A binder for this site has to cover a largely helical surface where aromatic and aliphatic side chains lie beside a cluster of glutamates. Burying the nonpolar part can be favorable, but any carboxylate covered along with it loses water and needs new polar partners. The target is a PD-(D/E)XK endonuclease-like domain-containing protein from Sphingomonadaceae, possibly a single domain of it, and the binder is a nanobody. The structures here are models, and every effect on binding is a prediction drawn from them rather than a measurement.

Target sequence: MKHAPLRGAVFHAILRDCLEAQRPPKETEIQLIACKIWQDSFAAITHKNWHDLVPDGEEYEYTINAARMAFGLHTTNTAA

Starting nanobody: QVQLQESGGGLVQAGGSLRLSCAASGSISSIVFTGWYRQAPGKEREFVAGIFRKGTTYYADSVKGRFTISRDNAKNTVYLQMNSLKPEDTAVYYCAVFIFGGSGSSSSPGGFYNYWGQGTQVTVSS

A model of the two together, with the target as the first chain:
Amino acid sequence: MKHAPLRGAVFHAILRDCLEAQRPPKETEIQLIACKIWQDSFAAITHKNWHDLVPDGEEYEYTINAARMAFGLHTTNTAA
Amino acid sequence: QVQLQESGGGLVQAGGSLRLSCAASGSISSIVFTGWYRQAPGKEREFVAGIFRKGTTYYADSVKGRFTISRDNAKNTVYLQMNSLKPEDTAVYYCAVFIFGGSGSSSSPGGFYNYWGQGTQVTVSS
Repeated sequence: MKHAPLRGAVFHAILRDCLEAQRPPKETEIQLIACKIWQDSFAAITHKNWHDLVPDGEEYEYTINAARMAFGLHTTNTAA
Repeated sequence: QVQLQESGGGLVQAGGSLRLSCAASGSISSIVFTGWYRQAPGKEREFVAGIFRKGTTYYADSVKGRFTISRDNAKNTVYLQMNSLKPEDTAVYYCAVFIFGGSGSSSSPGGFYNYWGQGTQVTVSS
């Protein structure tokens, strides 16, 4: 059984910036990560780029949620 | 963890049909996409067909009109119906699933993860 990390250098750079500055990710950073996730995972097989996706469509929703989950423990667990 | 079991491969004459099955078990509620891929000897693995959880489907150009992907939610099984088979379709066919990531590990940040089956051979003879 194999799995592969899908996000690459852009995600690691944003995550490092957020940790060093002790801040949550900006909405623009979340969009950048969603773009990378989509391009790396589905763009070639669907022939759609991230910015071609319809908001509220399942492709958009799953990808933006995957991007938010990359930071979700950081943002959803701050109250503890 | 997700376990995938492919079945339905075999030897078939050109022009014939086969149906492949990919049965998923384990932590399947996180699966957002199931795809079939294939790899012929000496070639790179290529996408064949895929289906998102809500039903949106995609096909490689080389199989459009001949192959149909479908899903039986009660059995947690995705099917690939392959019609009008050609010798060029000869390959090992792999099922793969994409799952939400972000399980809380700093070494495994969010995104999609892939799980792969062990493959099933399809051989199309002339």

Residues are numbered sequentially along each chain, not by an antibody convention. At the start, the nanobody's Phe33, Phe52, Phe98 and Phe112 gather around the target's Phe42, while its CDR2 loop meets the target's Glu58 and Glu59. Each variant is built on, and compared with, the best design so far, called the parent.

The swap V32T, in CDR1, is expected to hurt binding. The parent's valine rests against the target's Tyr62, whereas the variant cannot be placed on the target with confidence. Threonine has nearly the same shape but trades a methyl for a hydroxyl, so the cost plausibly comes from bringing a polar group into a nonpolar contact.

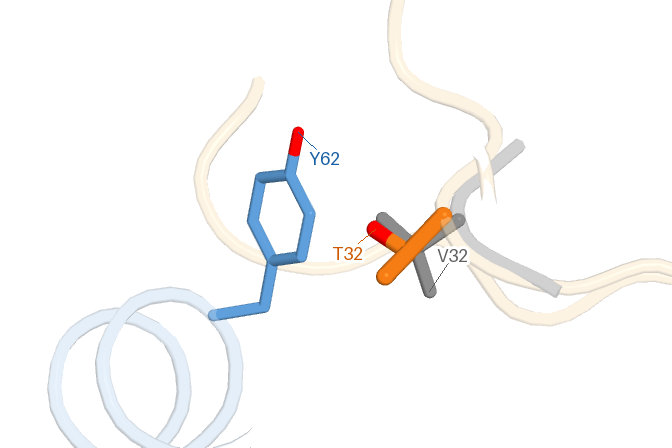
V32T beside the target's Tyr62, with the old side chain in gray, the new one in orange and target residues in blue. Throughout, dashed lines are the polar contacts of just the one model drawn; some don't hold up in repeat predictions, and the text doesn't count them.

F52I, in CDR2, is inferior by the score. The nanobody's Phe52 lies among the target's Trp38, Phe42, Glu58, Glu59 and Tyr62, and no reliable pose emerges once it is replaced. Isoleucine is also hydrophobic, but a shorter, branched side chain probably cannot span these residues as a flat ring does.

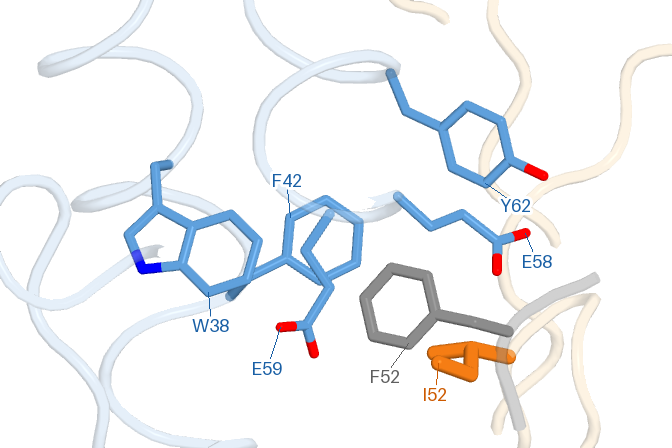
F52I among the target's Trp38, Phe42, Glu58, Glu59 and Tyr62.

Together, Y58W, S108T and G110D are expected to hurt. In the parent, CDR2's Tyr58 leans on the target's Thr46 and Lys48 and hydrogen-bonds to Lys48 and Glu59. In CDR3, Ser108 only grazes the target's Arg7, and Gly110 its Ala66 and Ala70. Tyr58 has the most to lose, but the binding mode becomes uncertain and this variant cannot apportion the blame.

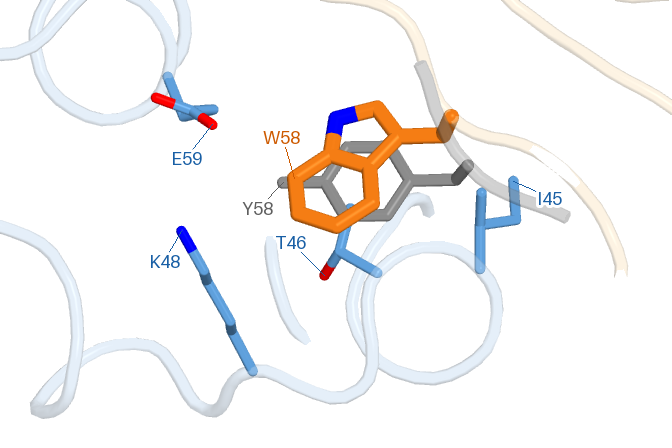
Y58W with the target's Ile45, Thr46, Lys48 and Glu59.

The combination of V32D, R53E and F112M is inferior by the score and yields no dependable pose. It puts carboxylates at two positions that contact the target's Tyr62, one of them also bonded through its backbone to the target's Glu58, so charge repulsion is conceivable. It also removes a ring that sits against the target's Ile37, Phe42, Tyr62 and Ala66. Any of these changes could contribute.

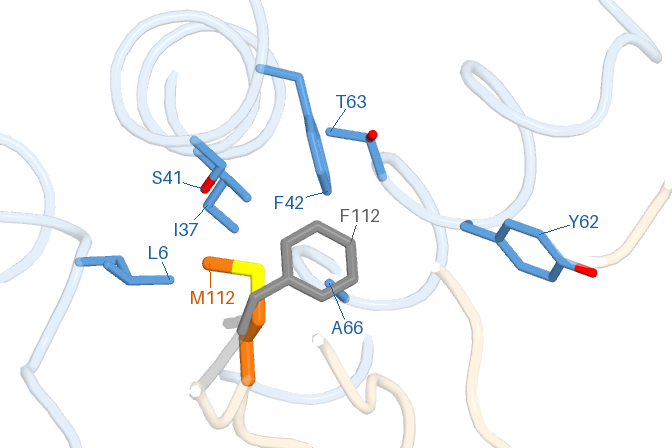
F112M near the target's Ile37, Phe42, Tyr62 and Ala66, with the variant laid onto the earlier design's pose.

On its own, Y58W is expected to hurt, and again the placement is uncertain. This swap therefore suffices for a loss without its two earlier companions. A tyrosine hydroxyl can both donate and accept hydrogen bonds, which suits the target's Lys48 and Glu59; the bulkier indole offers only a donor, and probably cannot serve both.

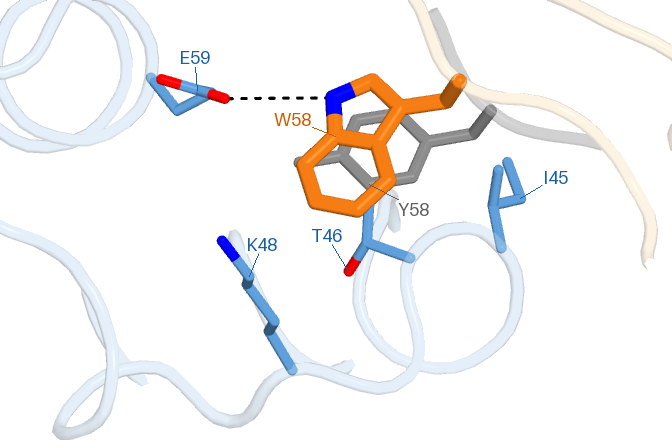
Y58W with the target's Ile45, Thr46, Lys48 and Glu59.

K54R, in CDR2, is expected to help. Arginine keeps the lysine's packing and backbone hydrogen bond with the target's Glu58, and adds a salt bridge to Glu61. Since the charge is unchanged, the gain likely reflects the longer reach of arginine and the fit of its planar guanidinium group to a carboxylate. This variant becomes the parent.

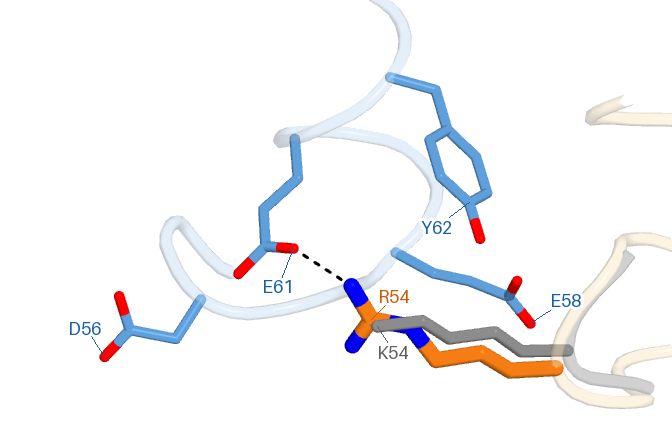
K54R near the target's Asp56, Glu58, Glu61 and Tyr62.

With F98Y and S108A, both in CDR3, the design is superior by the score. Tyrosine sits against the target's Phe42 just as phenylalanine does, and position 108 has no lasting contact in either form. The contacts thus leave the gain unexplained, and neither swap can claim it alone. Both are carried forward.

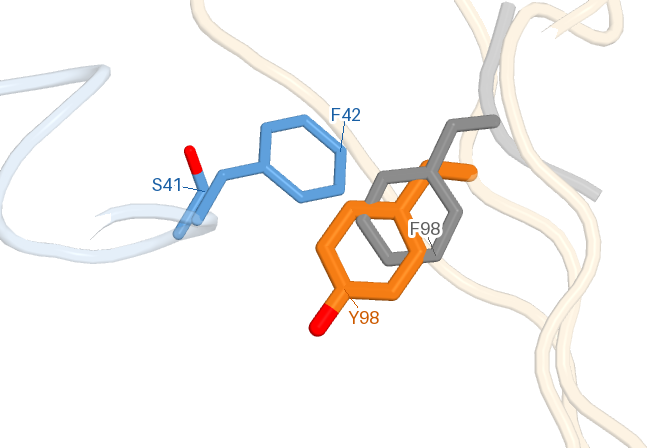
F98Y beside the target's Ser41 and Phe42.

Adding a methyl group to CDR3 through G101A is expected to help. Both glycine and alanine merely brush the target's Met69, so there is no new contact to credit. Alanine allows fewer backbone conformations and may make the loop less costly to order on binding. It stays in the parent.

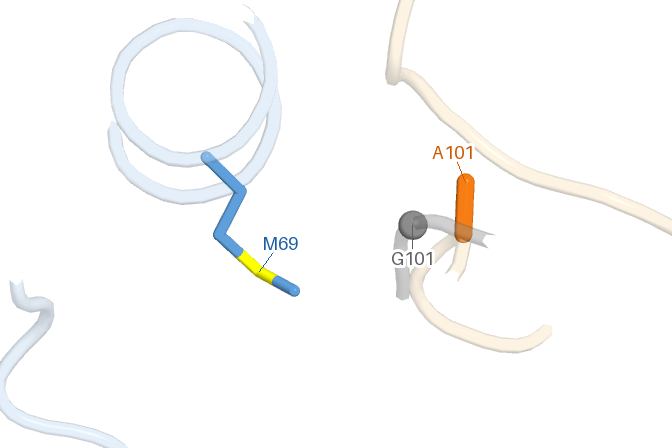
G101A next to the target's Met69.

A variant carrying F100Y, G102P and G110K is superior by the score. Tyr100 preserves the phenylalanine's packing against the target's Tyr62, Asn65, Ala66 and Met69, and Pro102, like the glycine it replaces, makes no steady contact. At position 110, faint contacts with the target's Phe11 and Ala70 give way to equally faint ones with Arg7, Ile37 and Ser41. A stiffer CDR3 is one possible explanation, but no swap is isolated, and all three pass into the parent.

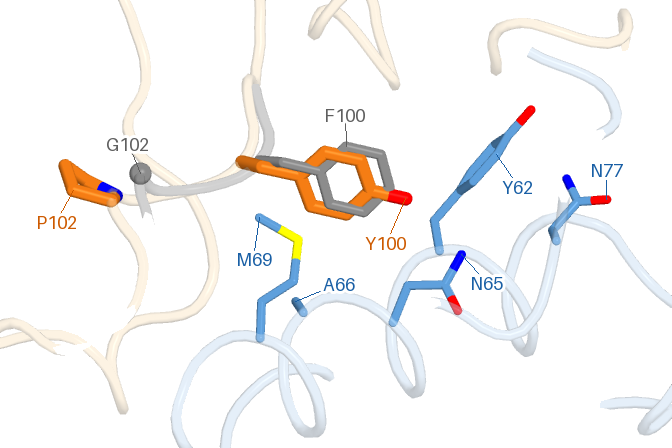
F100Y and G102P with the target's Tyr62, Asn65, Ala66, Met69 and Asn77.

I99A is expected to make little difference. Neither side chain at this CDR3 position engages the target. Elsewhere, the nanobody's Tyr58 gains packing with the target's Glu59, Tyr98 a hydrogen bond to the Ser41 backbone, and Tyr100 one to Asn65. These additions bring no clear advantage, and the parent is retained.

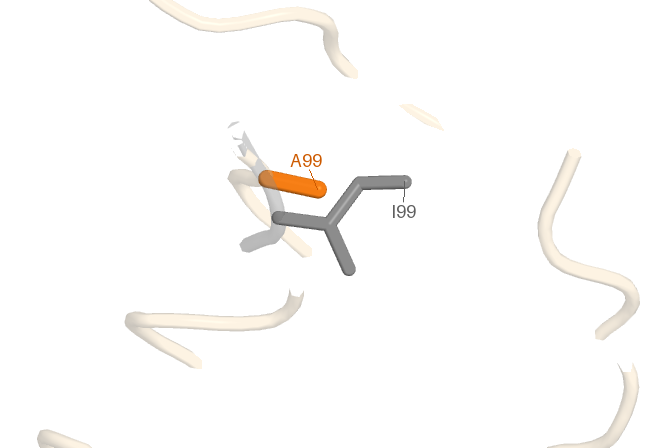
I99A, with no target residue close enough to be drawn.

By the score, Y113I is level with the parent and is not adopted. This CDR3 position has no steady contact before or after, which may be why its ring is dispensable. Nearby, Phe112 picks up the target's Thr63 and Tyr100 bonds to its Asn65, without evident benefit.

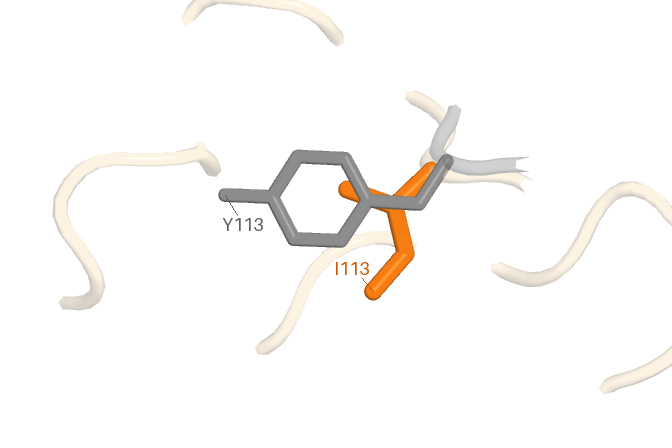
Y113I, with no target residue close enough to be drawn.

S106P, in CDR3, is expected to hurt severely. The serine has no lasting contact with the target, so lost contacts cannot explain why the variant lacks a trustworthy pose. Proline restricts the backbone and removes an amide hydrogen, and it may exclude a shape that the loop needs.

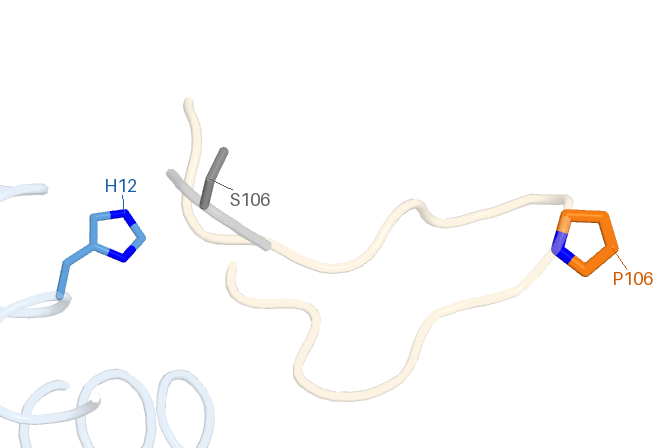
S106P near the target's His12, with the variant laid onto the earlier design's pose.

Made on the current parent, V32T is far inferior by the score. Valine still meets the target's Tyr62, and threonine once more leaves the pose in doubt. The gains elsewhere do not compensate, and the unfavorable outcomes with both threonine and aspartate are consistent with a need for a nonpolar side chain here.

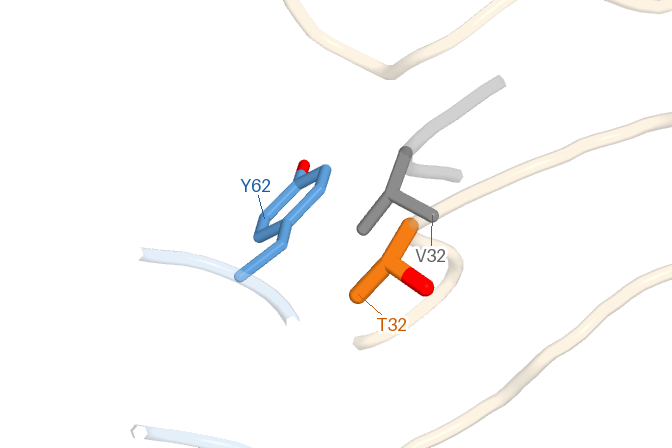
V32T beside the target's Tyr62.

G55Y, T56M and Y100F in combination are expected to hurt greatly, and no convincing pose remains. The parent's Gly55 and Thr56 both make backbone hydrogen bonds to the target's Glu58, and Thr56 adds packing and a side-chain bond. Methionine lacks that hydroxyl, and tyrosine may distort a turn that suits glycine. Because phenylalanine at position 100 fits against the target in earlier parents, suspicion falls on the CDR2 swaps, though neither is tested alone.

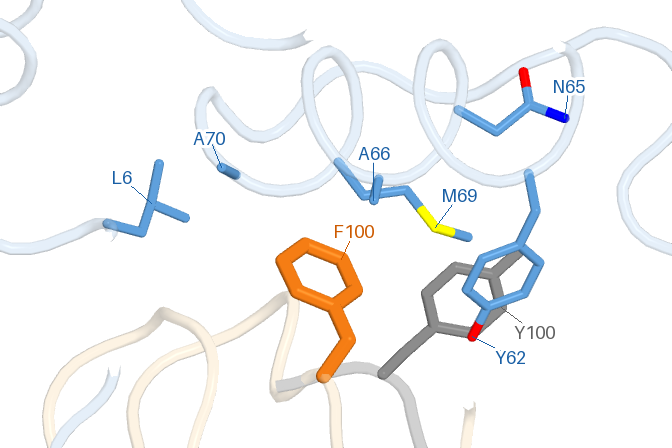
Y100F with the target's Tyr62, Asn65, Ala66 and Met69.

Pairing I28T in CDR1 with N114P in CDR3 leaves the design about equal by the score. Neither position holds a contact with the target, before or after. Tyr100 gains its bond to the target's Asn65 and Phe112 reaches Thr63, while Tyr98 slips away from Ser41. The parent stands.

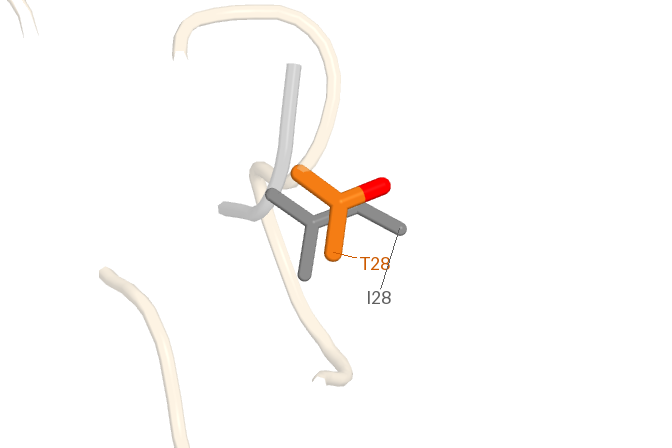
I28T, with no target residue close enough to be drawn.

The swap R54Y is far inferior by the score. Arginine supplies the salt bridge to the target's Glu61 along with contacts to Glu58, and with tyrosine the model finds no secure placement. Lysine also supports a pose without that bridge, so the inferred requirement is a flexible, positive side chain among these glutamates, with arginine the better fit.

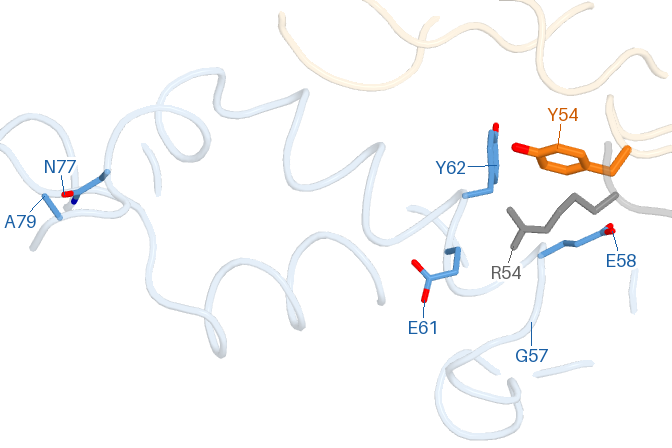
R54Y near the target's Gly57, Glu58, Glu61 and Tyr62.

Alone, N114P is expected neither to help nor to hurt, and it is set aside. The position remains out of contact, while Tyr100 again gains the target's Asn65 as a hydrogen-bond partner and Tyr98 loses its Ser41 contact. The contrast with position 106 suggests that the effect of proline depends on the local backbone.

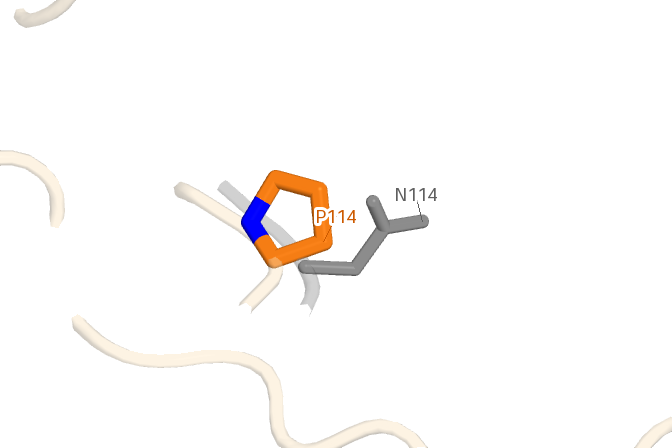
N114P, with no target residue close enough to be drawn.

For Y98N, the expectation is that it hurts badly. The parent's tyrosine lies against the target's Ser41 and Phe42, whereas the asparagine variant has no well-defined pose. Phenylalanine and tyrosine both make the Phe42 contact, so the ring appears to be what matters, and a small polar amide cannot stand in for it.

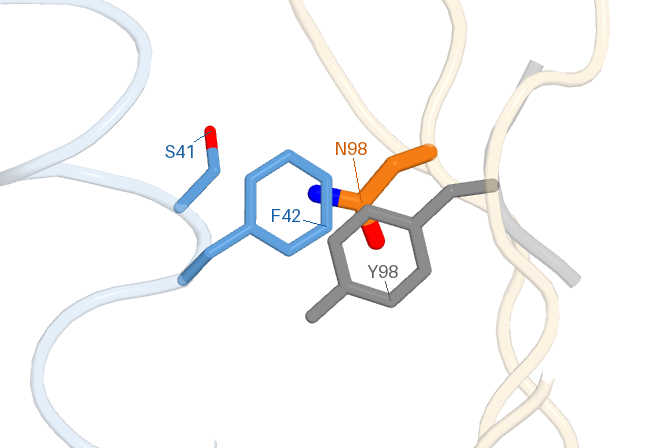
Y98N beside the target's Ser41 and Phe42.

I99A with S103P is indistinguishable from the parent by the score and is not kept. Position 99 stays clear of the target, and proline forfeits the hydrogen bond from Ser103 to the backbone of the target's Met69. Meanwhile the nanobody's Pro109 shifts from the target's Phe11 to Leu15, Tyr58 gains packing with Glu59, and Tyr100 bonds to Asn65. The lost bond seems either minor or offset by these adjustments.

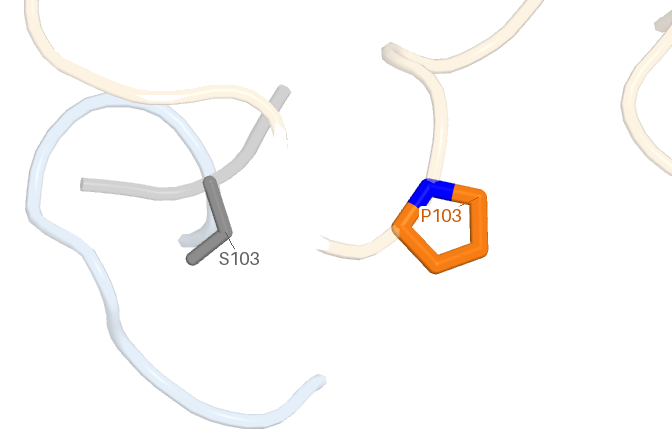
S103P, with the old binder laid onto the new pose and no target residue close enough to be drawn.

The best design overall carries K54R, F98Y, F100Y, G101A, G102P, S108A and G110K. It is far superior to the starting nanobody by the score, and its interface is predicted with confidence.

Final nanobody: QVQLQESGGGLVQAGGSLRLSCAASGSISSIVFTGWYRQAPGKEREFVAGIFRRGTTYYADSVKGRFTISRDNAKNTVYLQMNSLKPEDTAVYYCAVYIYAPSGSSSAPKGFYNYWGQGTQVTVSS

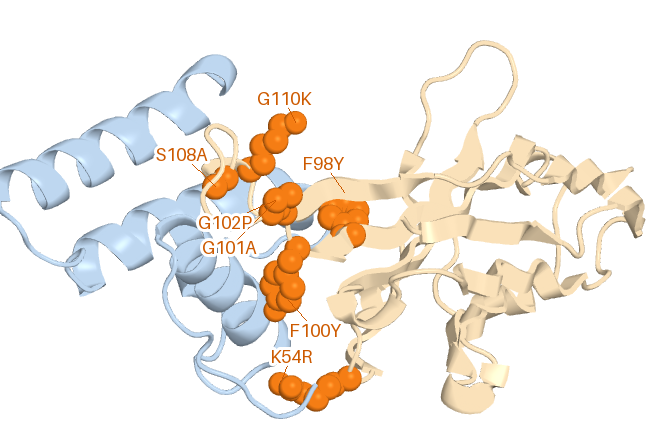
The whole final complex, with the target in pale blue, the nanobody in pale orange and the side chains that differ from the start as orange spheres.

The predictions favor a binder that covers the target's nonpolar helical face with rings. Phe52 bridges the target's Trp38, Phe42 and Tyr62, an aromatic residue at position 98 meets Phe42, and Tyr100 and Phe112 lie against Tyr62 and Ala66. Val32 adds a small nonpolar contact with Tyr62. Phe33 and the framework's Phe47 cover the target's Ile45, although neither is varied.

At the acidic edge, the predictions favor a CDR2 whose backbone at positions 53 to 56, together with the Thr56 hydroxyl, bonds to the target's Glu58. Arginine at position 54 reaches the target's Glu61, and tyrosine at position 58 pairs with its Lys48 and Glu59. They disfavor polar residues at position 32, loss of the ring at 52 or 98, tryptophan at 58, a neutral aromatic at 54 and proline at 106. Positions 28, 99, 113 and 114 tolerate the swaps tried, and modest restraint of CDR3, as with alanine at 101, is expected to help even without a new contact.